# Reading an Acidic Edge: A Nanobody Against a Cellvibrio Beta-Barrel Protein

Target, TIGR04219 family outer membrane beta-barrel protein from Cellvibrio (possibly one domain of it): MKLLSPLVTRSLGAMSLIIASHASADTIFGIYAGAGSWQSEYSGSAGDPSASMDELGFDKNNNTFYYVALEHPIPLIPNIKLQQNDISSRQTGTLTSDFILNNESFGPGSIATDFDLSYTDAVLYYEILDNWLNLDLGITVRKYSGELQARADARTDTVDVDVTLPLGYARFQFDLPLTGFSAGVEANIIKYKDNSVSDYSAKISYMFDSALDLGLEVGYKTASIKIDEDDVITDIRLKGPYAAAIFHF

Starting nanobody: EVQLVESGGGLVEAGGSLRLSCVASGLTLSDYSMAWFRQVPGQEREFVSHISTAGWGKYYADSVKGRFTISRDNAKNAMYLQMNELKPDDTAVYYCAAAPKTRKNSKLPENYKFWGQGTQVTVSS

Predicted starting complex, target first:
């Protein structure tokens, strides 16, 4: 049934949006929306004793994301972007040696895994530069609500991923004047003790000059998740191209 | 002297909620993983929930998954258990426990070095 009270444990299912057609928000408000797909390639390892992501059967996977952003001219109140990243994969692999995800040992042989590293971001940021060059700085509050599971025969080993992290946020973007094109980079990062989570992207976008207020964005994204907690060790990286549709207002 | 002190127990009607607290003195909890166990008289201690040293990993017994939430606040040297949708079967003495960072099975009581005195939770039907 439902886990905890809706107000305490609910994942924010909101979309976060990035629209590249304006160097600055409207004097009142700018509302942006976007949705896209990221074809990521997994690498790294999980567990201790570890198994590589290749050995667990992870290779390329498509991840869906969507966002909504509100930008406004009020200088003391930050802008906000809400983004959902659906990152999950279920795979079957073949172990060549012992593997422990958390508490259960799995020997060589067939293994099934279900990794759900989906997260919701609330990005709170200020526009430091807002002309042909856009520089946004802020923080991302990231909520992971998923699990990592390994299964073989009658044995199951599970790690619940239920954590809220503050990440440093930066976005740098260059708008090509009179063309509708933009290019930029965006990053989130946190390090705490032996753990780190980061993602970086580089992108090019174009807003069509029409009544549709439609745009396209393509880019390349890298994400790294390094966990060294008592019972759990992971060092997972995802990287690959993405494409998104962008809507303004 | 190392001391773990639980609080927040009590009597509650079925479907209700309680929040348990465990405050430590004599040790720095940020160097320890933490867990909640519960015990009905005449029974062995039962694993309820575990939280890793940094708090990024959390585990729950199947019987409480989705209803209980474990958390920690290392600045206050404390750990918490939010218990929602309580059932009469949740009636027990709840203990907090701490262990140094290790790769040992977190569900086993013998892997925990420090223990609190317990707090009673009673759920009326």
């Amino acid at each position: 049934m439902k886990l905890l009270s809706p107000l305490v444990t609910r994942s924010l299912g909101a979309m976060s949006l990035i629209i590249a057609s304006h160097a600055s928000a409207d004097t009142i408000f700018g509302i942006y929306a976007g949705a896209g797909s990221w074809q990521s390639e997994y690498s790294g390892s999980a567990g201790d004793p570890s198994a590589s992501m290749d050995e667990l059967g992870f290779d390329k996977n498509n991840n869906t994301f969507y966002y909504v952003a509100l930008e406004h001219p009020i200088p003391l109140i930050p802008n906000i972007k809400l983004q959902q990243n659906d990152i999950s994969s279920r795979q079957t692999g073949t172990l060549t040696s012992d593997f422990i995800l958390n508490n259960e040992s799995f020997g060589p042989g067939s293994i099934a895994t279900d990794f759900d590293l989906s997260y919701t971001d609330a990005v709170l940021y200020y526009e430091i530069l807002d002309n042909w060059l856009n520089l946004d700085l802020g923080i991302t509050v990231r909520k992971y609500s998923g699990e990592l599971q390994a299964r073989a025969d009658a044995r199951t080993d599970t790690v619940d991923v239920d954590v809220t992290l503050p990440l440093g946020y930066a976005r740098f973007q260059f708008d090509l004047p009179l063309t509708g094109f933009s290019a930029g980079v965006e990053a989130n990062i946190i390090k705490y003790k032996d753990n780190s989570v980061s993602d970086y992207s580089a992108k090019i976008s174009y807003m069509f000059d029409s009544a549709l207020d439609l745009g396209l964005e393509v880019g390349y994204k890298t994400a790294s998740i390094k966990i060294d907690e008592d019972d759990v060790i992971t060092d997972i990286r995802l990287k690959g191209p993405y494409a998104a549709a962008i809507f303004h207002f | 002297e190392v001391q773990l002190v639980e609080s927040g127990g009590g009597l509650v009607e079925a479907g209700g909620s309680l929040r348990l607290s465990c405050v430590a003195s004599g040790l720095t909890l940020s160097d320890y993983s933490m867990a909640w166990f519960r015990q009905v008289p005449g029974q062995e201690r039962e694993f309820v929930s575990h939280i890793s040293t940094a708090g990024w990993g959390k585990y729950y017994a199947d019987s409480v998954k989705g209803r209980f939430t474990i958390s920690r606040d290392n600045a206050k040297n404390a750990m918490y258990l939010q218990m929602n949708e309580l059932k009469p079967d949740d009636t027990a003495v709840y203990y907090c426990a701490a262990a140094p960072k290790t790769r040992k099975n977190s569900k086993l009581p013998e892997n925990y070095k420090f223990w609190g005195q317990g707090t009673q939770v009673t759920v009326s039907s």

Both chains are numbered sequentially from the first residue shown, so the nanobody numbers do not follow an antibody scheme. The structures here, and every statement about binding, are computed: plausible estimates from a prediction model, not laboratory measurements.

The site combines barrel strands with neighbouring loops. On the target, Asp160, Asp162, Glu229, Asp230 and Asp231 supply negative charge, Val163, Leu165, Ile227 and Val232 offer greasy surface, and Asn102 and Asn103 add a polar loop.

The starting nanobody meets this site mainly through CDR2 and CDR3. In CDR2, Ser52 hydrogen-bonds to target Glu229, Trp56 covers the greasy strand residues, and Lys58 reaches the backbone of target Asp162. In CDR3, Lys101 and Arg103 form salt bridges with target aspartates, while Ser106 bonds to target Asn103 and Asp231. Each round below changes the running best, which at first is this starting design.

## Round 1: p.Ser52Val and p.Ser106Tyr

With p.Ser52Val in CDR2 and p.Ser106Tyr in CDR3 made together, predicted binding is weaker, and the running best is unchanged. Before the change, Ser52 hydrogen-bonds to target Glu229, and Ser106 bonds to target Asn103 and Asp231. The model does not place either new side chain reliably. One likely factor is that valine cannot form the hydrogen bond serine makes to Glu229, but the pair cannot be split into separate effects.

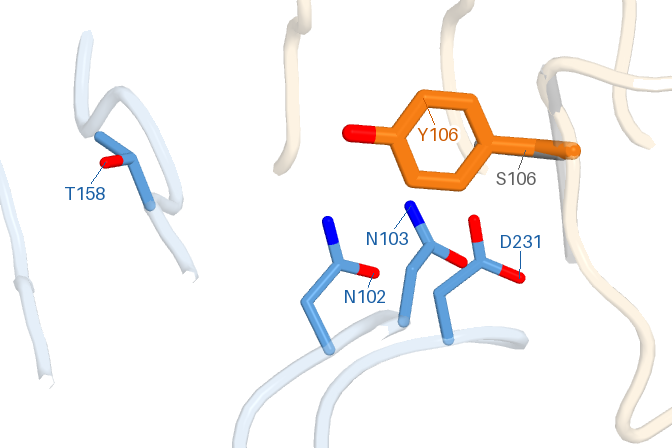
Binder p.Ser106Tyr laid onto the earlier design's pose, with the old side chain gray, the new one orange, and target residues Asn102, Asn103, Thr158 and Asp231 blue. Only one of the repeated predictions is pictured each time, with dashes for its possible hydrogen bonds; the text goes by what most predictions agree on, which may be fewer bonds.

## Round 2: p.Ser52Thr

The substitution p.Ser52Thr, in CDR2, is predicted to bind better, and it is carried forward. Threonine keeps both the hydrogen bond to target Glu229 and the packing against it. Elsewhere, binder Lys58 gains a salt bridge with target Asp162. Threonine retains serine's hydroxyl and adds a methyl group, which probably lets it fill a little more space without giving up the polar contact.

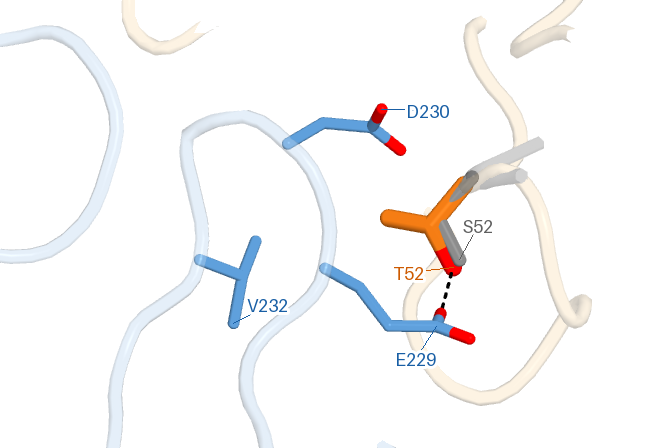
Binder p.Ser52Thr beside target residues Glu229, Asp230 and Val232.

## Round 3: p.Lys58Phe

Computed binding goes down with p.Lys58Phe, in CDR2, so threonine 52 remains the latest accepted change. In the running best, Lys58 forms a salt bridge with target Asp162, bonds to that residue's backbone, and pairs backbone to backbone with target Asp160. Phenylalanine keeps only packing against Asp162. New hydrogen bonds from binder Ser33 and His50 to target Asp230 do not make up the difference. The likely cost is the loss of a positive charge between two aspartates.

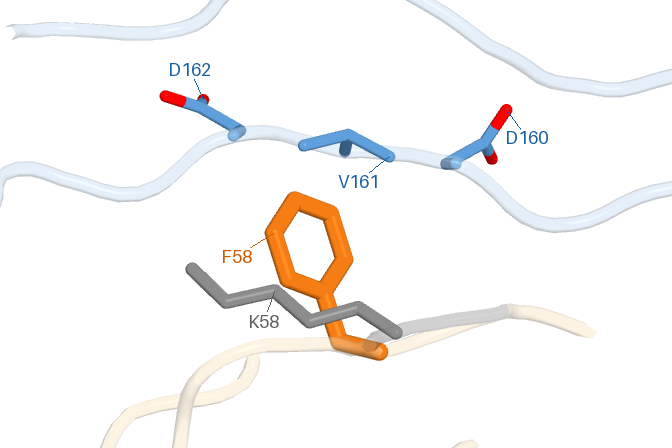
Binder p.Lys58Phe beside target residues Asp160, Val161 and Asp162.

## Round 4: p.Thr102Ser and p.Ser106Arg

Two CDR3 substitutions, p.Thr102Ser and p.Ser106Arg, are together computed to be unfavorable, and neither is kept. Thr102 had paired backbone to backbone with target Asp231, while Ser106 bonded to target Asn103 and Asp231. The new arrangement is too uncertain to read contact by contact. Arginine's bulk may disturb the close polar fit around Ser106, even with an acid nearby, though this round cannot say which change matters more.

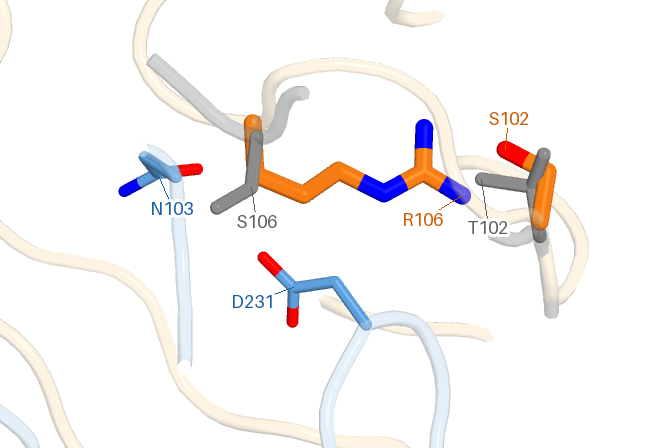
Binder p.Ser106Arg and p.Thr102Ser beside target residues Asn103 and Asp231.

## Round 5: p.Lys58Ile

Replacing the same CDR2 lysine with isoleucine, p.Lys58Ile, is predicted to bind worse, and Lys58 stays. The lysine's salt bridge with target Asp162 and its backbone pairing with target Asp160 are the contacts at stake, and the model gives no dependable placement for the isoleucine. As with phenylalanine, an uncharged greasy side chain cannot answer the negative charge here, which is probably why it falls short.

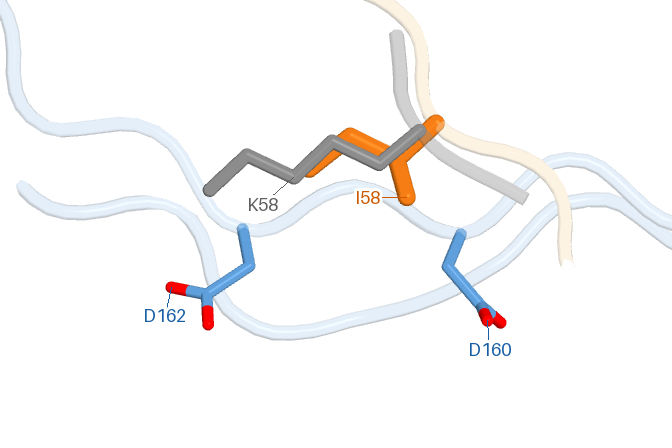
Binder p.Lys58Ile beside target residues Asp160 and Asp162.

## Round 6: p.Ser33Arg

For p.Ser33Arg, in CDR1, predicted binding is essentially unchanged, and the running best keeps its serine. Ser33 makes only marginal contact with target Asp230. Arginine packs against Asp230 and forms a salt bridge with target Asp231, so the new contacts look attractive on paper. One possible reason for the flat result is that the gain in charge pairing is offset by the cost of pulling a long, well-hydrated side chain into place.

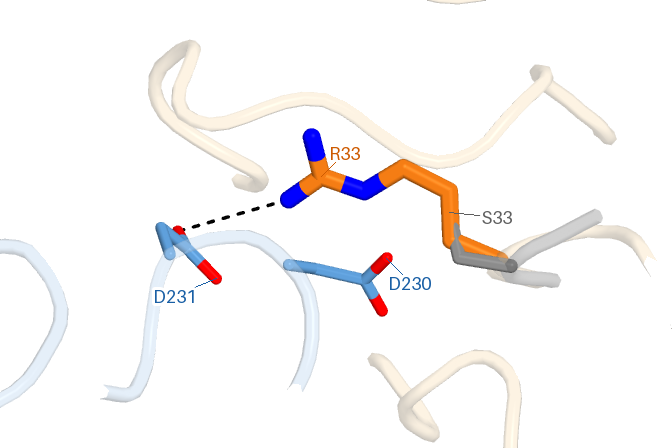
Binder p.Ser33Arg beside target residues Asp230 and Asp231.

## Round 7: p.Lys107Tyr

Predicted binding is far weaker with p.Lys107Tyr, near the end of CDR3, and the substitution is dropped. Lys107 packs against target Asn103, while the tyrosine has no reliable modelled position. That single contact seems too small to explain so large a fall. Removing a positive charge near an acidic surface may contribute, but the contacts leave most of the effect unexplained.

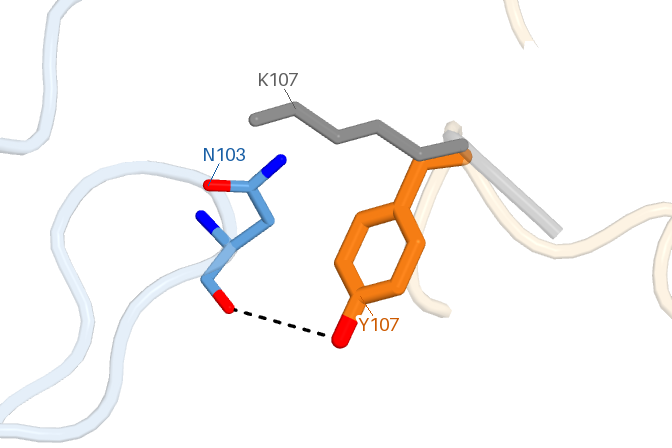
Binder p.Lys107Tyr beside target residue Asn103.

## Round 8: p.Gly57Phe and p.Thr102Ser

The pair p.Gly57Phe, in CDR2, and p.Thr102Ser, in CDR3, is computed to be favorable, and both enter the running best. Gly57 had only fleeting contact with the target. Phe57 packs against target Ile227, Glu229 and Val232, a natural place for an aromatic ring to cover greasy surface. Ser102, by contrast, loses the backbone pairing with target Asp231, and binder Lys58 loses its backbone pairing with target Asp160. The new ring is the plausible source of the gain, but the two changes were not tested apart.

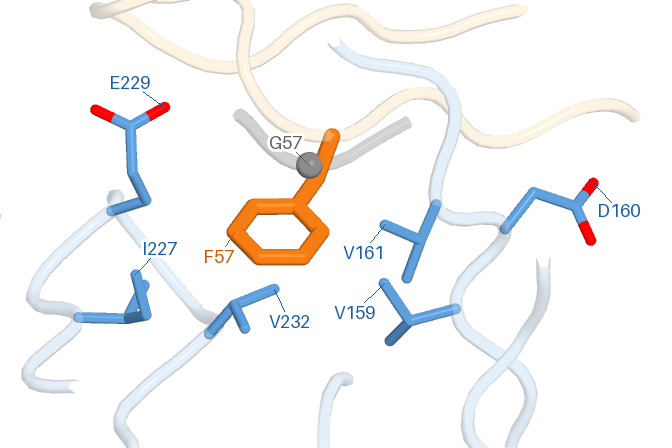
Binder p.Gly57Phe beside target residues Val159, Asp160, Val161, Ile227, Glu229 and Val232.

## Round 9: p.Asp31Ser and p.Ser102His

Together, p.Asp31Ser in CDR1 and p.Ser102His in CDR3 are predicted to bind worse, so both are left out. Residue 31 stays at the fringe of target Lys193, and residue 102 stays at the fringe of target Asp230 and Asp231, before and after. The one listed loss is a backbone hydrogen bond from binder Trp56 to target Glu229. Losing a negative charge near Lys193 might matter slightly, but the contacts do not settle the cause.

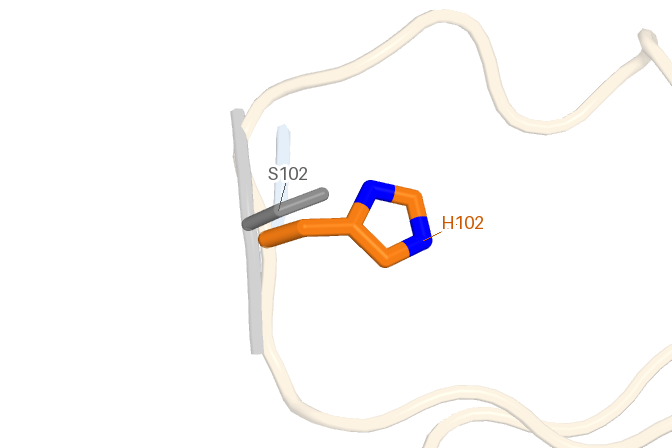
Binder p.Ser102His, with no target residue close enough to be drawn.

## Round 10: p.Thr52Val and p.Ser102Pro

Computed binding drops sharply when p.Thr52Val in CDR2 is combined with p.Ser102Pro in CDR3, and the running best stands. Thr52 had bonded to target Glu229 and packed against Glu229 and Asp230; Ser102 had only light contact with target Asp230 and Asp231. Neither replacement is placed with confidence. Valine has nearly threonine's shape but no hydroxyl, so losing the polar link to Glu229 is a likely part of the cost. Proline's rigidity may add to it, and the shares cannot be separated.

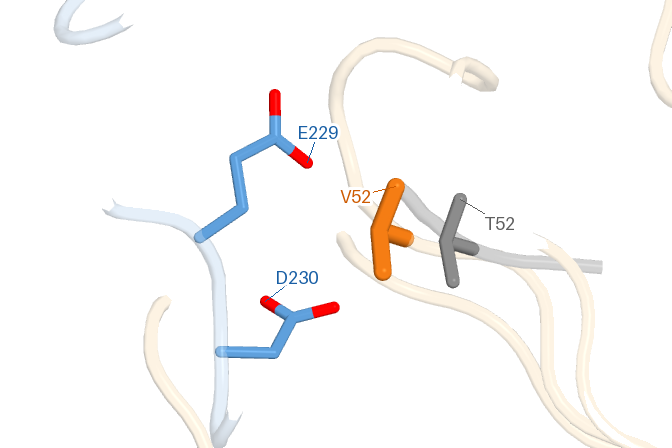
Binder p.Thr52Val beside target residues Glu229 and Asp230.

## Round 11: p.Tyr59Thr

With p.Tyr59Thr, in CDR2, predicted binding is far stronger, and threonine 59 joins the running best. Tyr59 no longer had a stable contact with the target in this design, whereas Thr59 hydrogen-bonds to target Asn102. Nearby, Trp56 gains backbone pairing with target Asp162, and Lys58 regains it with target Asp160. A small polar side chain probably suits this polar spot better than a large ring with no settled partner.

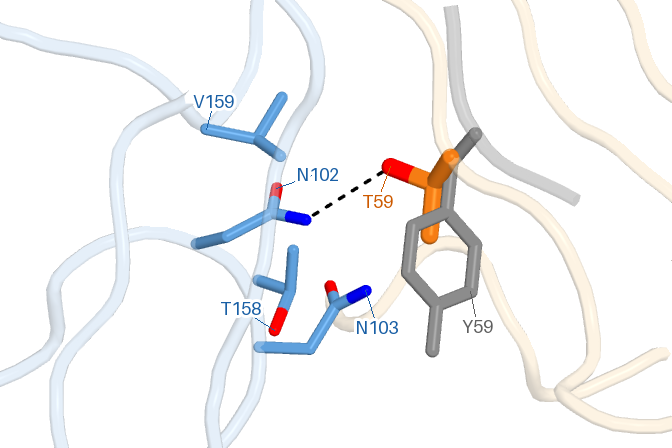
Binder p.Tyr59Thr beside target residues Asn102, Asn103, Thr158 and Val159.

## Round 12: p.Thr52His

The CDR2 substitution p.Thr52His is computed to be unfavorable, and Thr52 is retained. Threonine bonds to target Glu229; histidine bonds instead to the backbone of target Asp231 and packs against Asp231 and Val232. Binder Thr53 shifts its hydrogen bonds from target Asp230 to Asp231, and Ser30 loses its bond to target Lys193. The larger ring appears to trade the established Glu229 contact for a less favorable arrangement.

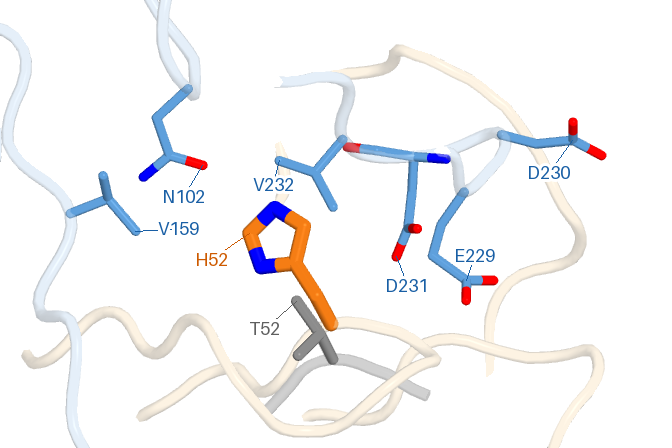
Binder p.Thr52His beside target residues Asn102, Val159, Glu229, Asp230, Asp231 and Val232.

## Round 13: p.Arg103Gln

Swapping the CDR3 arginine for glutamine, p.Arg103Gln, is predicted to bind far worse, and Arg103 is kept. The arginine forms salt bridges with target Asp48 and Asp228 and packs against target Ile233. Glutamine only grazes target Asp230 and Asp231, and binder Lys101 also loses its salt bridge with Asp228. Glutamine is polar but uncharged, so the missing positive charge is the likeliest reason for the fall.

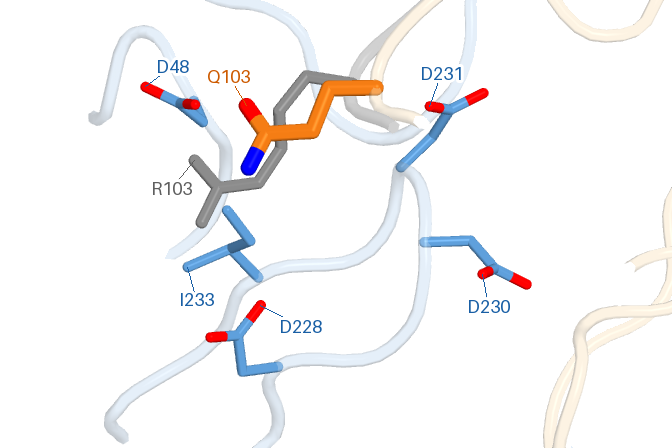
Binder p.Arg103Gln beside target residues Asp48, Asp228, Asp230, Asp231 and Ile233.

## Round 14: p.Trp56Tyr

Computed binding goes up with p.Trp56Tyr, in CDR2, and tyrosine 56 is carried forward. Trp56 packed broadly, touching target Val163, Leu165, Tyr192, Asn195, Val197, Ile227 and Glu229. Tyr56 keeps packing only on Val163 and Glu229, holds the backbone pairing with target Asp162, and gains a backbone hydrogen bond to Glu229. Arg103 also gains bonds to target Asp48 and Asp231, while Lys101 loses its salt bridge with target Asp194. Tyrosine's more polar ring may suit this mixed surface, but the contact changes point both ways.

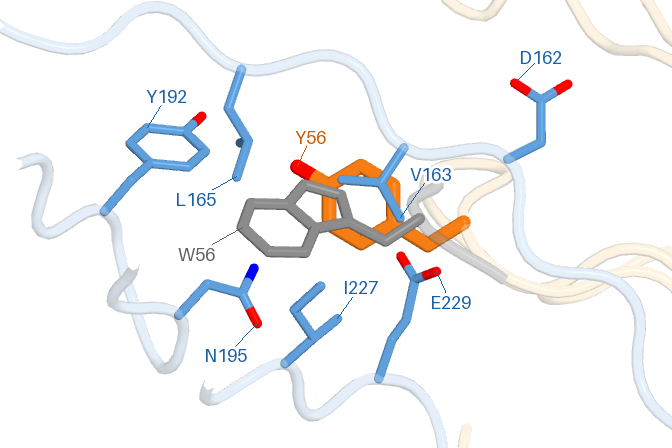
Binder p.Trp56Tyr beside target residues Asp162, Val163, Leu165, Tyr192, Asn195, Ile227 and Glu229.

## Round 15: p.Ser102Asn

The CDR3 substitution p.Ser102Asn leaves predicted binding about level, and Ser102 stays. Serine lightly touches target Asp230 and Asp231; asparagine lightly touches Asp231 alone. Binder Arg103 loses its packing against target Asp48. With so little contact at position 102 in either form, exchanging one small polar side chain for another probably has little to act on.

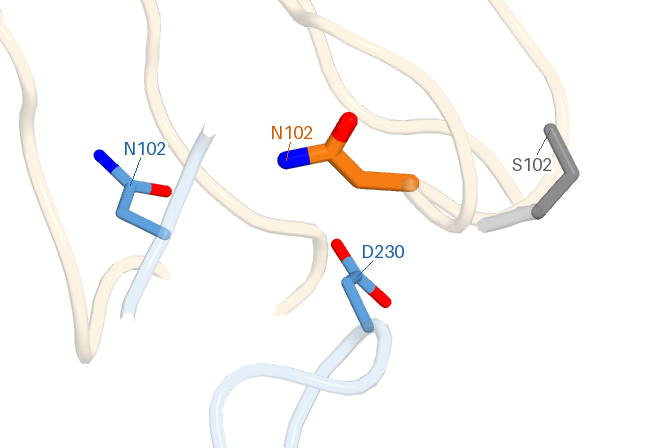
Binder p.Ser102Asn beside target residues Asn102 and Asp230.

## Round 16: p.Ser106Thr

Computed binding hardly moves with p.Ser106Thr, in CDR3, and the serine is retained. Both residues hydrogen-bond to target Asn103 through backbone and side chain alike. Threonine preserves the hydroxyl, and its extra methyl group brings no new listed contact, which fits the neutral result.

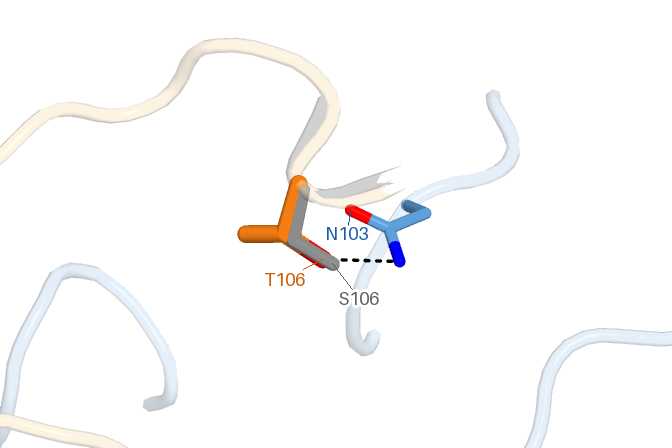
Binder p.Ser106Thr beside target residue Asn103.

## Round 17: p.Thr52Ser

Returning CDR2 position 52 to serine, p.Thr52Ser, is predicted to bind about equally well, so the running best keeps threonine. Serine makes the same hydrogen bond to target Glu229 and the same packing against Glu229 and Asp230. Binder Arg103 rearranges, gaining a salt bridge with target Asp228 but losing bonds to target Asp48 and Asp231. The shared hydroxyl probably explains why the two are so close here, although threonine had the edge in the earlier background.

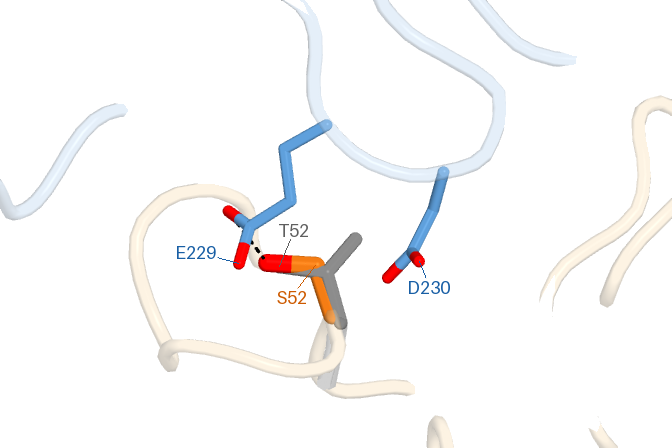
Binder p.Thr52Ser beside target residues Glu229 and Asp230.

## The best design

The overall best is the design reached in round 14. It carries p.Ser52Thr, p.Trp56Tyr, p.Gly57Phe, p.Tyr59Thr and p.Thr102Ser, and its predicted binding is far stronger than that of the starting nanobody.

Best nanobody: EVQLVESGGGLVEAGGSLRLSCVASGLTLSDYSMAWFRQVPGQEREFVSHITTAGYFKTYADSVKGRFTISRDNAKNAMYLQMNELKPDDTAVYYCAAAPKSRKNSKLPENYKFWGQGTQVTVSS

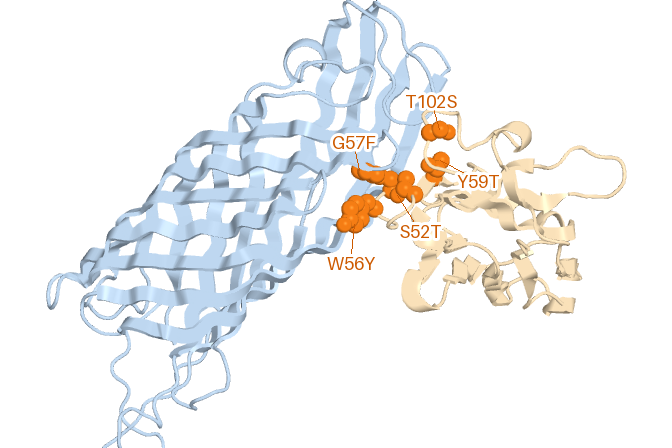
The whole final complex, with the target pale blue, the binder pale orange, and the side chains that differ from the start shown as orange spheres.

## What this target wants from a binder

The predictions favor positive charge where the target is acidic. Lys58 sits between target Asp160 and Asp162, and both greasy replacements are predicted to be worse. Arg103 serves the aspartates around Asp48 and Asp231, and losing its charge is predicted to be very costly. Lys107 is also best left alone, though its contacts do not show why. More charge is not automatically better: arginine at position 33 gains a salt bridge but no predicted advantage.

Position 52 favors a small side chain with a hydroxyl, facing target Glu229. Threonine and serine both work, histidine is worse, and valine appears only in losing pairs. Position 106 follows a similar pattern beside target Asn103: serine and threonine are equivalent, while tyrosine and arginine appear only in losing pairs.

Aromatic side chains are favored where they meet greasy strand surface. Phe57 covers target Val159, Val161, Ile227 and Val232, although its benefit was seen only alongside p.Thr102Ser. At position 56, tyrosine is favored over the larger tryptophan, so more packing is not always better. At position 59, near target Asn102, small and polar threonine is strongly favored over tyrosine.

Position 102 tolerates serine or asparagine; histidine and proline appear only in losing pairs, so their individual effects remain open. Overall, the predictions advise against removing positive charge beside the aspartates, losing the hydroxyl at position 52, or placing bulk at position 106.